Scientist: The target is the SsgA family sporulation/cell division regulator from Streptomyces bauhiniae.

Its sequence is: MHADRRTDEEEMPWPEGDILLDLTISLIVSGSRPMPLPARFIFDPRFPLAVVLEMPQADGSANRWSFGRDLLQAGLLRPSGEGDVRIWPPCRCSGRPHARILLRDAFASALLDVPVQPLWQWLQHTWRVVPRQEEARWSDRHITIEKLLSDS

The starting minibinder is: MSDREAYRRAIQQLIDRLEAGEELSQLAIFIVLVQVPSKGYRKKIAKEAFKGGSREEQKARLRALLAE

In silico complex, binder last:
Amino acid sequence: MHADRRTDEEEMPWPEGDILLDLTISLIVSGSRPMPLPARFIFDPRFPLAVVLEMPQADGSANRWSFGRDLLQAGLLRPSGEGDVRIWPPCRCSGRPHARILLRDAFASALLDVPVQPLWQWLQHTWRVVPRQEEARWSDRHITIEKLLSDS
Amino acid sequence: MSDREAYRRAIQQLIDRLEAGEELSQLAIFIVLVQVPSKGYRKKIAKEAFKGGSREEQKARLRALLAE
């Protein structure tokens, strides 16, 4: 337990922006080579329960998927998730250092092959910025304030 | 496969989804278009795929692209 006066009662000096990972991932396609594409993982310390995966769309917009930070942590260690987002760690039998992420909506699914080492390193950085023990404290404070100021 | 063949296949995949009663969700369009190597062809399909209108109007526009 760390009651640091800087973290408990002041306006937190949040980073000015999101914590980002940019990398090349692959779309797994039946009967062909994996298709490389750019992707961005996004963590906003103000909403520490979630991460966002963003992939560019051909019209200049972005395909964005929000899911639990805990889901990503668990999925990088053992098969995890249900429904719209499922995650598997690298297969030890294959020796490939890539995790798999399945994204699904009502009409389509995409299986993504993601380099595990940079993703894991980025995710551990997010835990250093907002540790698990502090999620509820930061989330509750920021949700209340931000709801009144942004989307309410 | 040539760029033109990939372009035509992508258009047909979108038509097939519409014929099956599916809607062209952002993920569905994304999956189809990442498989088109040509930027110009991707933009051409996206322009028609993201236009509003009924399902029949979407299919008609996509079929017109195939006829070009």

Colleague: Every binding outcome here is computed from predicted structures, and nothing is measured.

Scientist: What happens with the binder mutations Glu22→Arg, in a loop, and Val34→Ile, in helix 2?

Colleague: This step is predicted to be neutral, so the starting design remains the incumbent, our best so far. Arg22 only grazes target Phe107, where Glu22 rests against it. Ile34 trades target Leu27 for Met35 and Leu37, perhaps an even hydrophobic exchange, and binder Gln35 also meets Met35.

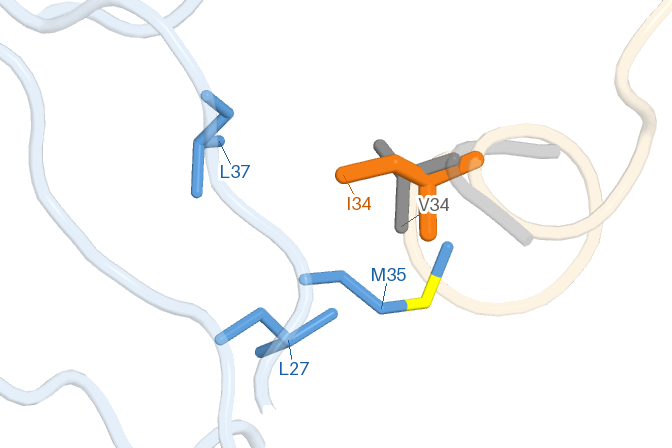
Val34→Ile, with the old side chain gray, the new one orange, and target Leu27, Met35 and Leu37 blue. Only one of the repeated predictions is pictured each time, with dashes for its possible hydrogen bonds; the discussion ignores those that don't recur across predictions.

Scientist: How about Arg17→Gln in helix 1, with Glu22→Asp and Val34→Leu?

Colleague: That is expected to hurt, and no reliable binding pose emerges. Arg17 normally hydrogen-bonds to the backbone of target Phe107. Glutamine may not reach, though either other mutation could be responsible.

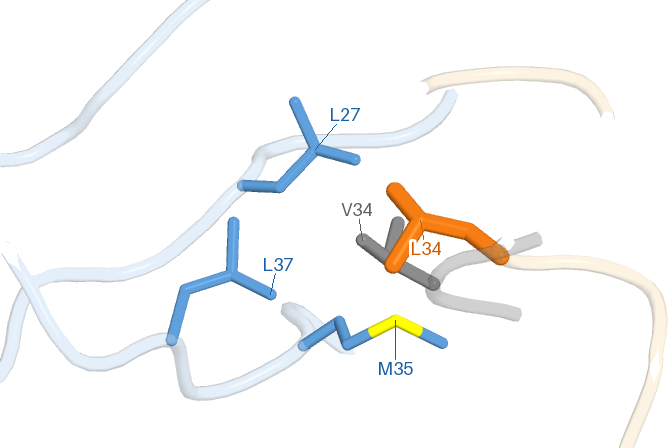
Val34→Leu beside target Leu27, Met35 and Leu37.

Scientist: And Phe30→Leu in helix 2, with Phe50→Ala in helix 3?

Colleague: The predicted effect is strongly positive, and both enter the incumbent. Leu30 keeps target Leu37 and Met55, Ala50 just brushes target Asp59, and neither retains the old contact with target Gln57. Binder Leu27 gains target Leu103 and Ala110, while binder Val34 gains Met35. Shedding bulky rings may let helix 2 settle closer, but the credit can't be divided.

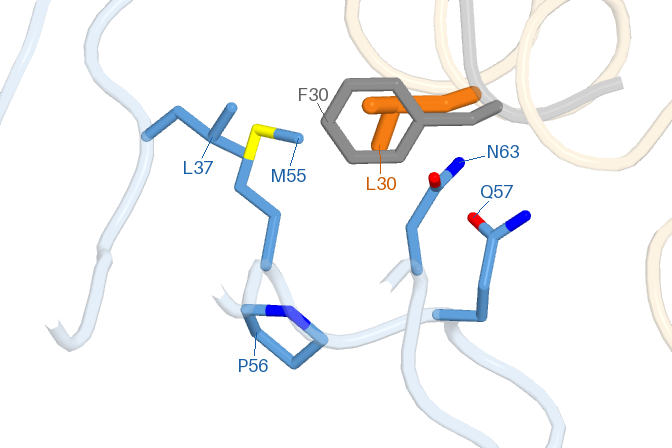
Phe30→Leu among target Leu37, Met55 and Gln57.

Scientist: What does Leu30→Asp do from there?

Colleague: It is predicted to be highly deleterious. No dependable pose remains, plausibly because a charge suits the greasy patch of target Leu37 and Met55 far less than leucine does.

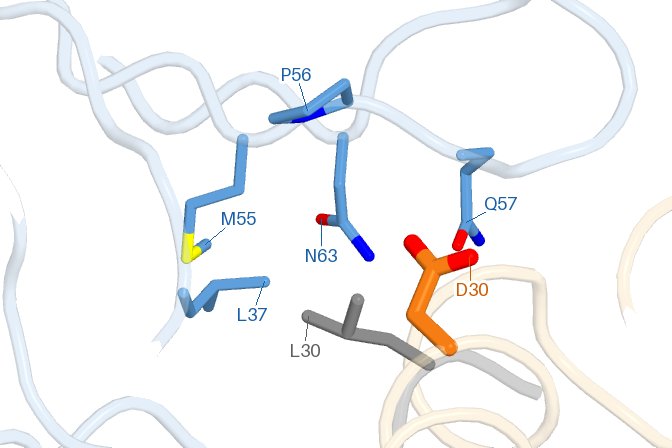
Leu30→Asp, overlaid on the earlier pose, near target Leu37 and Met55.

Scientist: Take Ser25→Pro, in the loop before helix 2, with Val34→Arg.

Colleague: The pair is expected to hurt badly, leaving the binder's placement uncertain. Proline lacks the hydroxyl of Ser25, which hydrogen-bonds to target Asp105, and arginine brings charge where valine meets target Leu27 and Met35. Either could explain it.

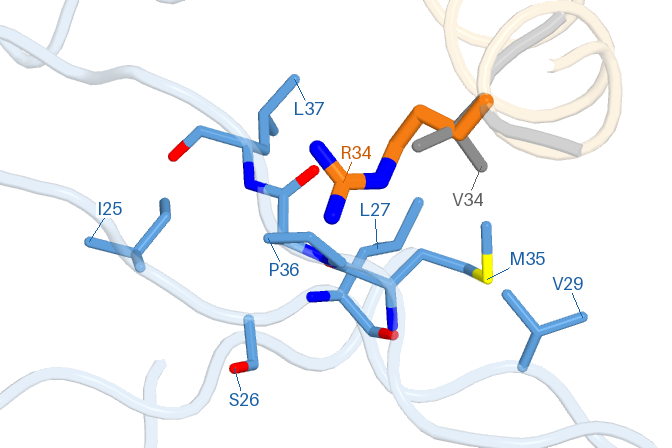
Val34→Arg, overlaid on the earlier pose, near target Leu27, Val29 and Met35.

Scientist: What about Ser25→Leu, plus Ile31→Leu and Gln35→Ile in helix 2?

Colleague: The predicted effect is strongly negative, with no trustworthy pose. In the incumbent, Ile31 lies against target Ala110 and Gln35 skims target Val29 and Met35. Altered shapes there, or losing the serine's bond to Asp105, might spoil the fit.

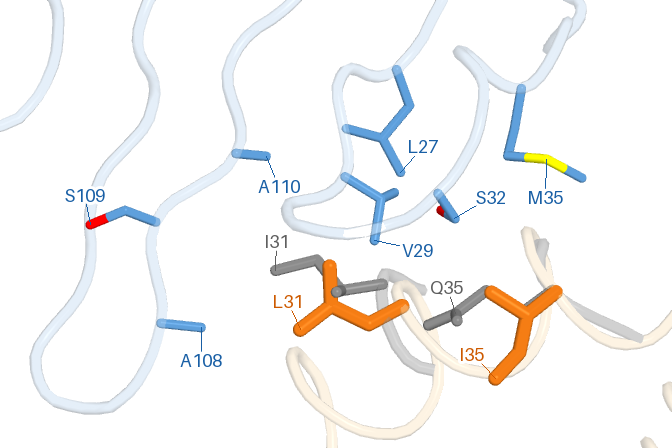
Ile31→Leu and Gln35→Ile, overlaid on the earlier pose, near target Val29, Met35 and Ala110.

Scientist: And Val34→Gln alone?

Colleague: It is expected to hurt severely. The binder finds no convincing position, which suggests that valine's nonpolar partners, target Leu27 and Met35, tolerate a polar amide poorly.

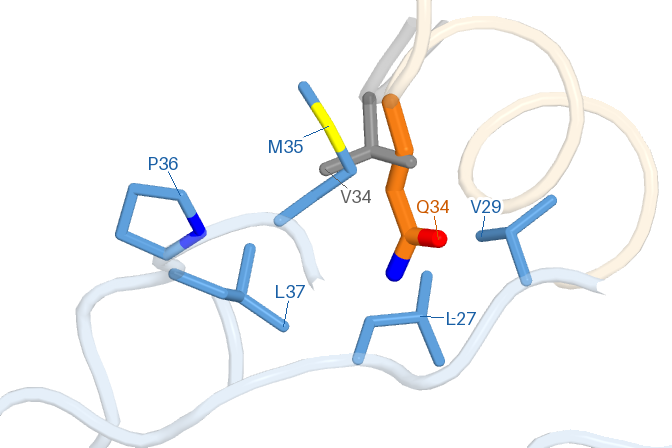
Val34→Gln, overlaid on the earlier pose, near target Leu27 and Met35.

Scientist: How does Ser25→Thr fare?

Colleague: It is predicted to be beneficial and joins the incumbent. Threonine preserves the hydrogen bond to target Asp105 and also presses against that residue, probably through its extra methyl group.

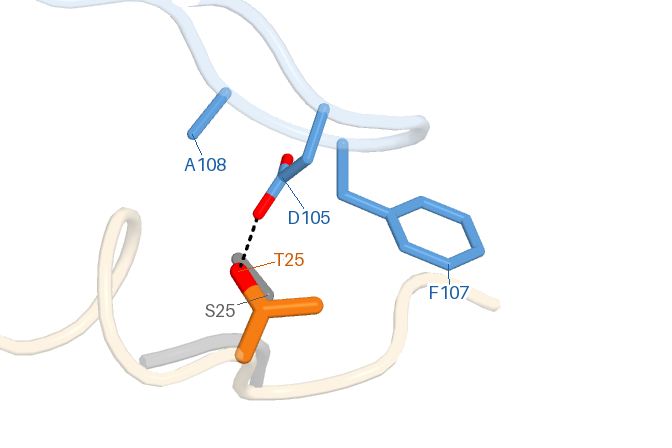
Ser25→Thr beside target Asp105, Phe107 and Ala108.

Scientist: Suppose Arg17→Lys comes with Gln26→Lys, at the start of helix 2.

Colleague: The predicted effect is negative. Lys26 keeps the backbone hydrogen bonds to target Gln57 and Asn63, and swaps a bond to target Ser61 for one to the backbone of Ala62. Lys17 loses arginine's bond to the target Phe107 backbone. That looks the likelier cost, though this step doesn't isolate it.

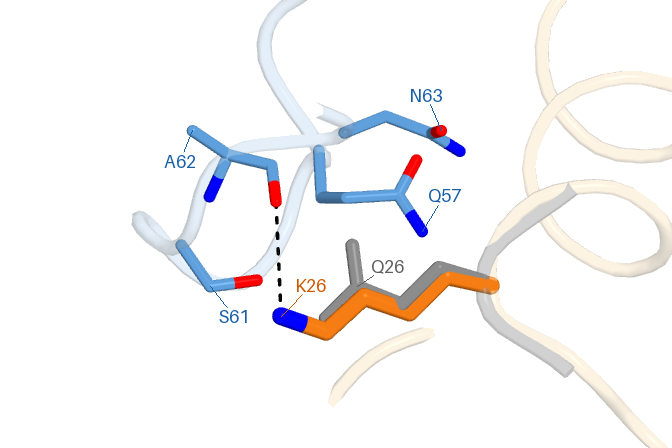
Gln26→Lys among target Gln57, Ser61, Ala62 and Asn63.

Scientist: What of Ala28→Thr in helix 2?

Colleague: That is predicted to be strongly deleterious. Alanine grazes target Ala108, and threonine grazes Phe107 too. Binder Thr25 gains contact with Phe107, but binder Gln35 and Ala46 lose target Val29 and Ala58, respectively. The branched side chain may shift the binder's seating.

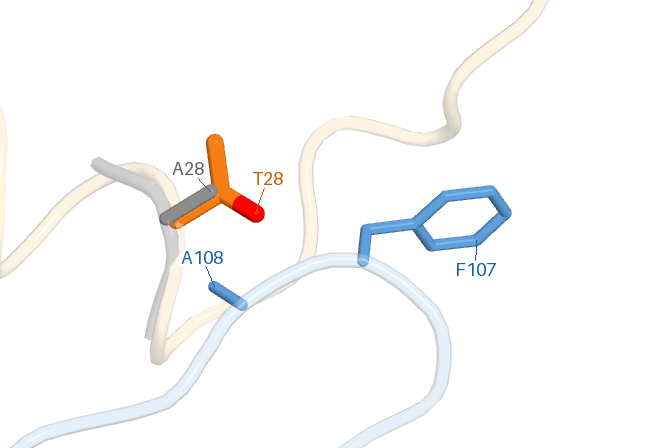
Ala28→Thr beside target Phe107 and Ala108.

Scientist: And Arg4→Glu and Gln13→Glu in helix 1, with Gln26→Asn?

Colleague: They are expected to make little difference, so the incumbent stands. Positions 4 and 13 have no persistent target contact before or after. Asn26 loses target Ser61, and binder Gln35 loses Val29, but the backbone bonds to target Gln57 and Asn63 survive and may matter more.

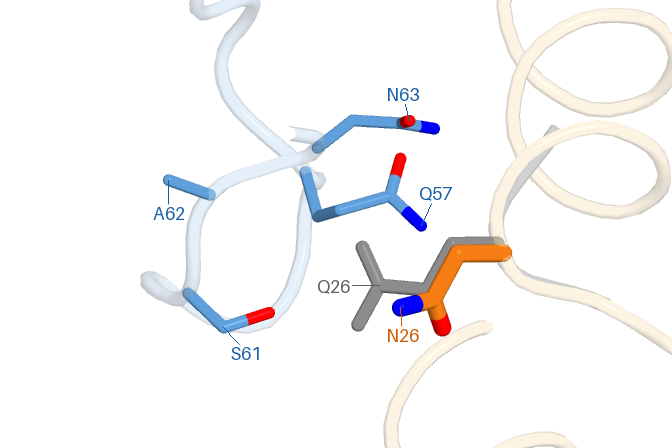
Gln26→Asn among target Gln57, Ser61 and Asn63.

Scientist: Consider Gln26→Thr and Leu27→Gln in helix 2, with Ala46→Ile in helix 3.

Colleague: The predicted effect is sharply negative, and the pose is unresolved. Binder Leu27 normally nestles among target Trp65, Leu103, Ala108, Ala110 and their neighbours, where burying an amide is probably costly. Branching at 26, or added bulk where Ala46 meets target Ala58 and Asp59, could contribute.

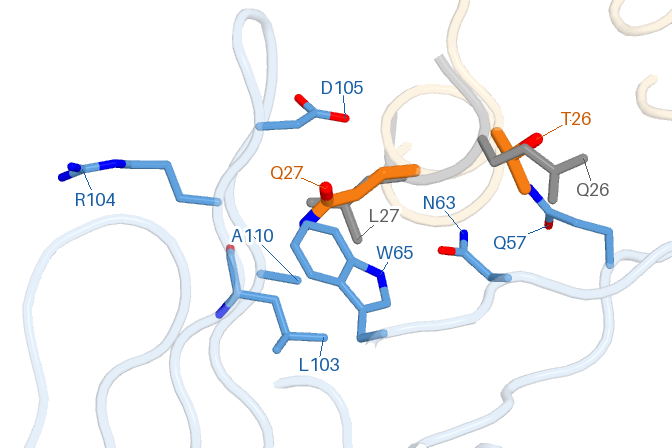
Leu27→Gln and Gln26→Thr, overlaid on the earlier pose, near target Asn63, Trp65 and Leu103.

Scientist: What does Lys43→Glu do in helix 3?

Colleague: It is predicted to be neutral and isn't kept. Both side chains hardly reach target Ala58, so the sign of the charge seems unimportant here.

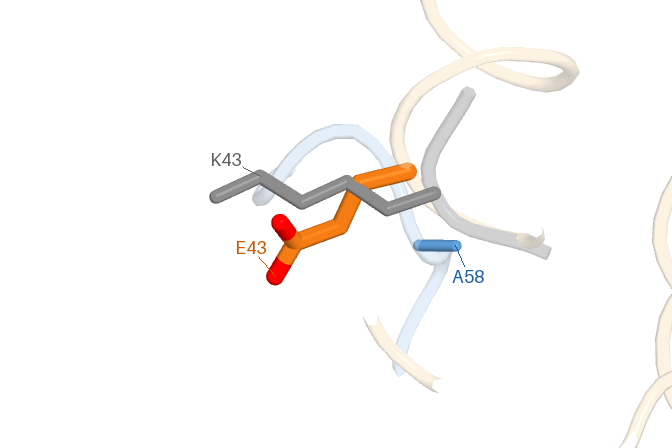
Lys43→Glu beside target Ala58.

Scientist: How about the loop mutation Glu23→Trp with Leu27→Phe?

Colleague: Together they are expected to hurt greatly, and no credible pose results. Phenylalanine may overfill leucine's pocket by target Trp65, or tryptophan may not fit where Glu23 leans on target Phe107.

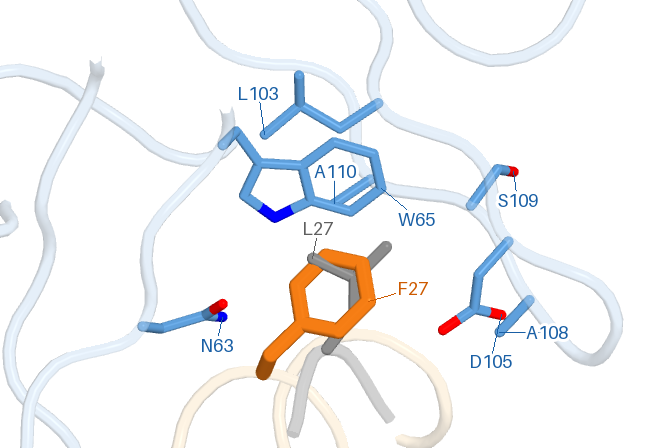
Leu27→Phe among target Trp65, Leu103 and Ala110.

Scientist: And Lys43→Asn?

Colleague: The predicted effect is negative. Asparagine sits more firmly against target Ala58 than lysine, while binder Gln35 loses target Val29. That loss also occurs in a neutral step, so the contacts don't explain this result.

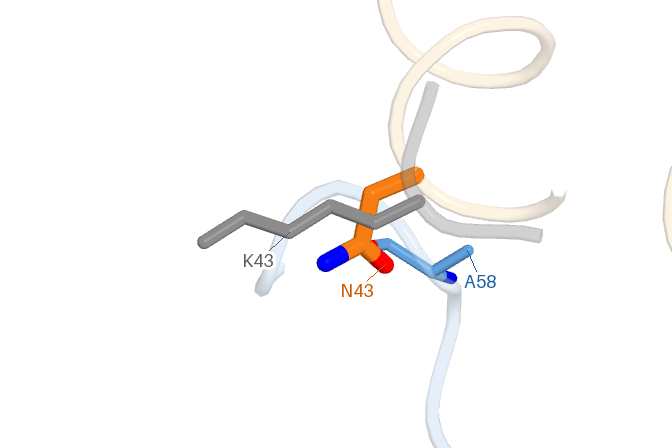
Lys43→Asn beside target Ala58.

Scientist: What happens with Leu30→Ile?

Colleague: It is predicted to be severely deleterious, with no secure placement. Hydrophobicity alone apparently doesn't satisfy target Leu37 and Met55, and branching nearer the backbone may disrupt leucine's fit.

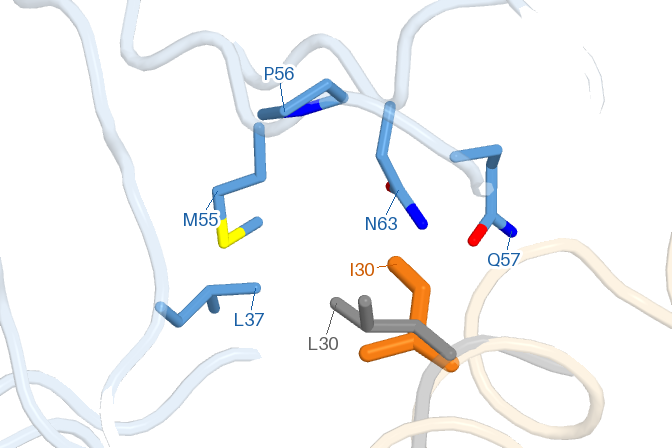
Leu30→Ile, overlaid on the earlier pose, near target Leu37 and Met55.

Scientist: And Leu27→Phe with Ala50→Arg?

Colleague: This step is expected to hurt badly, again without a reliable pose. Arginine adds bulk where alanine just brushes target Asp59. Both Phe27 variants fare poorly, suggesting a pocket too tight for the ring, though neither isolates it.

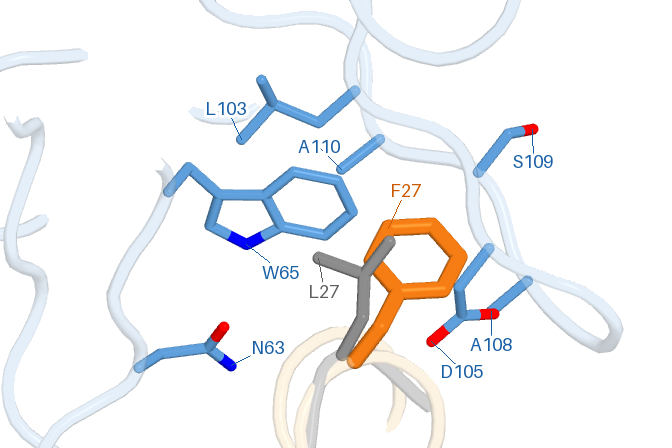
Leu27→Phe, overlaid on the earlier pose, near target Trp65 and Leu103.

Scientist: What about Thr25→Asp?

Colleague: The predicted effect is strongly negative, and the binding position becomes uncertain. A carboxylate replaces threonine's hydroxyl and probably repels its hydrogen-bond partner, target Asp105.

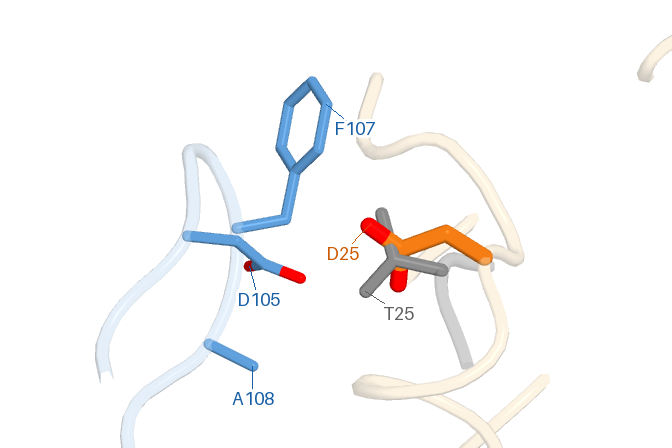
Thr25→Asp, overlaid on the earlier pose, near target Asp105 and Phe107.

Scientist: How does Gln26→Lys fare with Lys39→Ala in helix 3 and Lys59→Ile in helix 4?

Colleague: The combination is expected to help and becomes the incumbent. Lys26 keeps its backbone bonds to target Gln57 and Asn63, now lies against both, and bonds to the target Ala62 backbone instead of Ser61. Binder Lys47 gains target Asp59, while binder Gln35 loses Val29. Binder positions 39 and 59 make no lasting target contact either way, but indirect effects are possible, so Lys26 can't take sole credit.

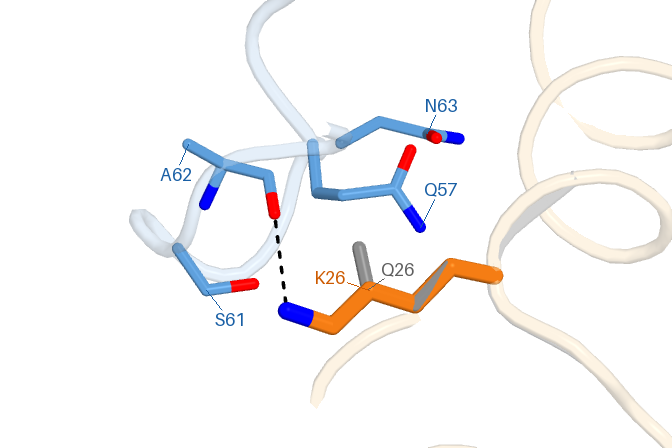
Gln26→Lys among target Gln57, Ser61, Ala62 and Asn63.

Scientist: Which design is best overall?

Colleague: This incumbent, predicted to be far better than the start. It carries Ser25→Thr, Gln26→Lys, Phe30→Leu, Lys39→Ala, Phe50→Ala and Lys59→Ile.

Its sequence is: MSDREAYRRAIQQLIDRLEAGEELTKLAILIVLVQVPSAGYRKKIAKEAAKGGSREEQIARLRALLAE

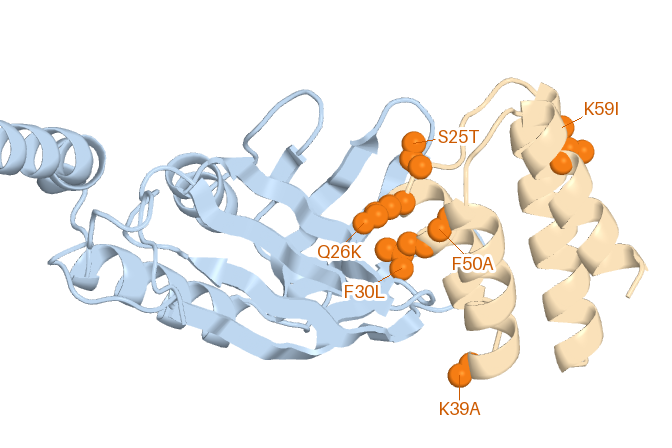
The whole final complex, with the target pale blue, the binder pale orange, and side chains that differ from the start as orange spheres.

Scientist: So what does this target want from a binder?

Colleague: The predictions favor a closely fitted aliphatic face on helix 2: leucine at 27 for the target's Trp65 and Leu103 pocket, leucine at 30 for Leu37 and Met55, isoleucine at 31 for Ala110, and valine or isoleucine at 34 near Met35. Alanine is favored at 28 and, alongside Leu30, at 50.

Around that face, they favor threonine at 25 for target Asp105, and binder Arg17, Glu22 and Glu23 around target Phe107. Position 26 bonds through its backbone to target Gln57 and Asn63 and can accommodate glutamine, asparagine or lysine, depending on accompanying mutations. Binder Ala46 and Lys47 cover the target's Ala58 and Asp59 loop.

They disfavor aspartate at 25 or 30, isoleucine at 30, threonine at 28, glutamine at 34 and, for unclear reasons, asparagine at 43. Combined mutations also argue, less directly, against replacing binder Arg17 or Leu27.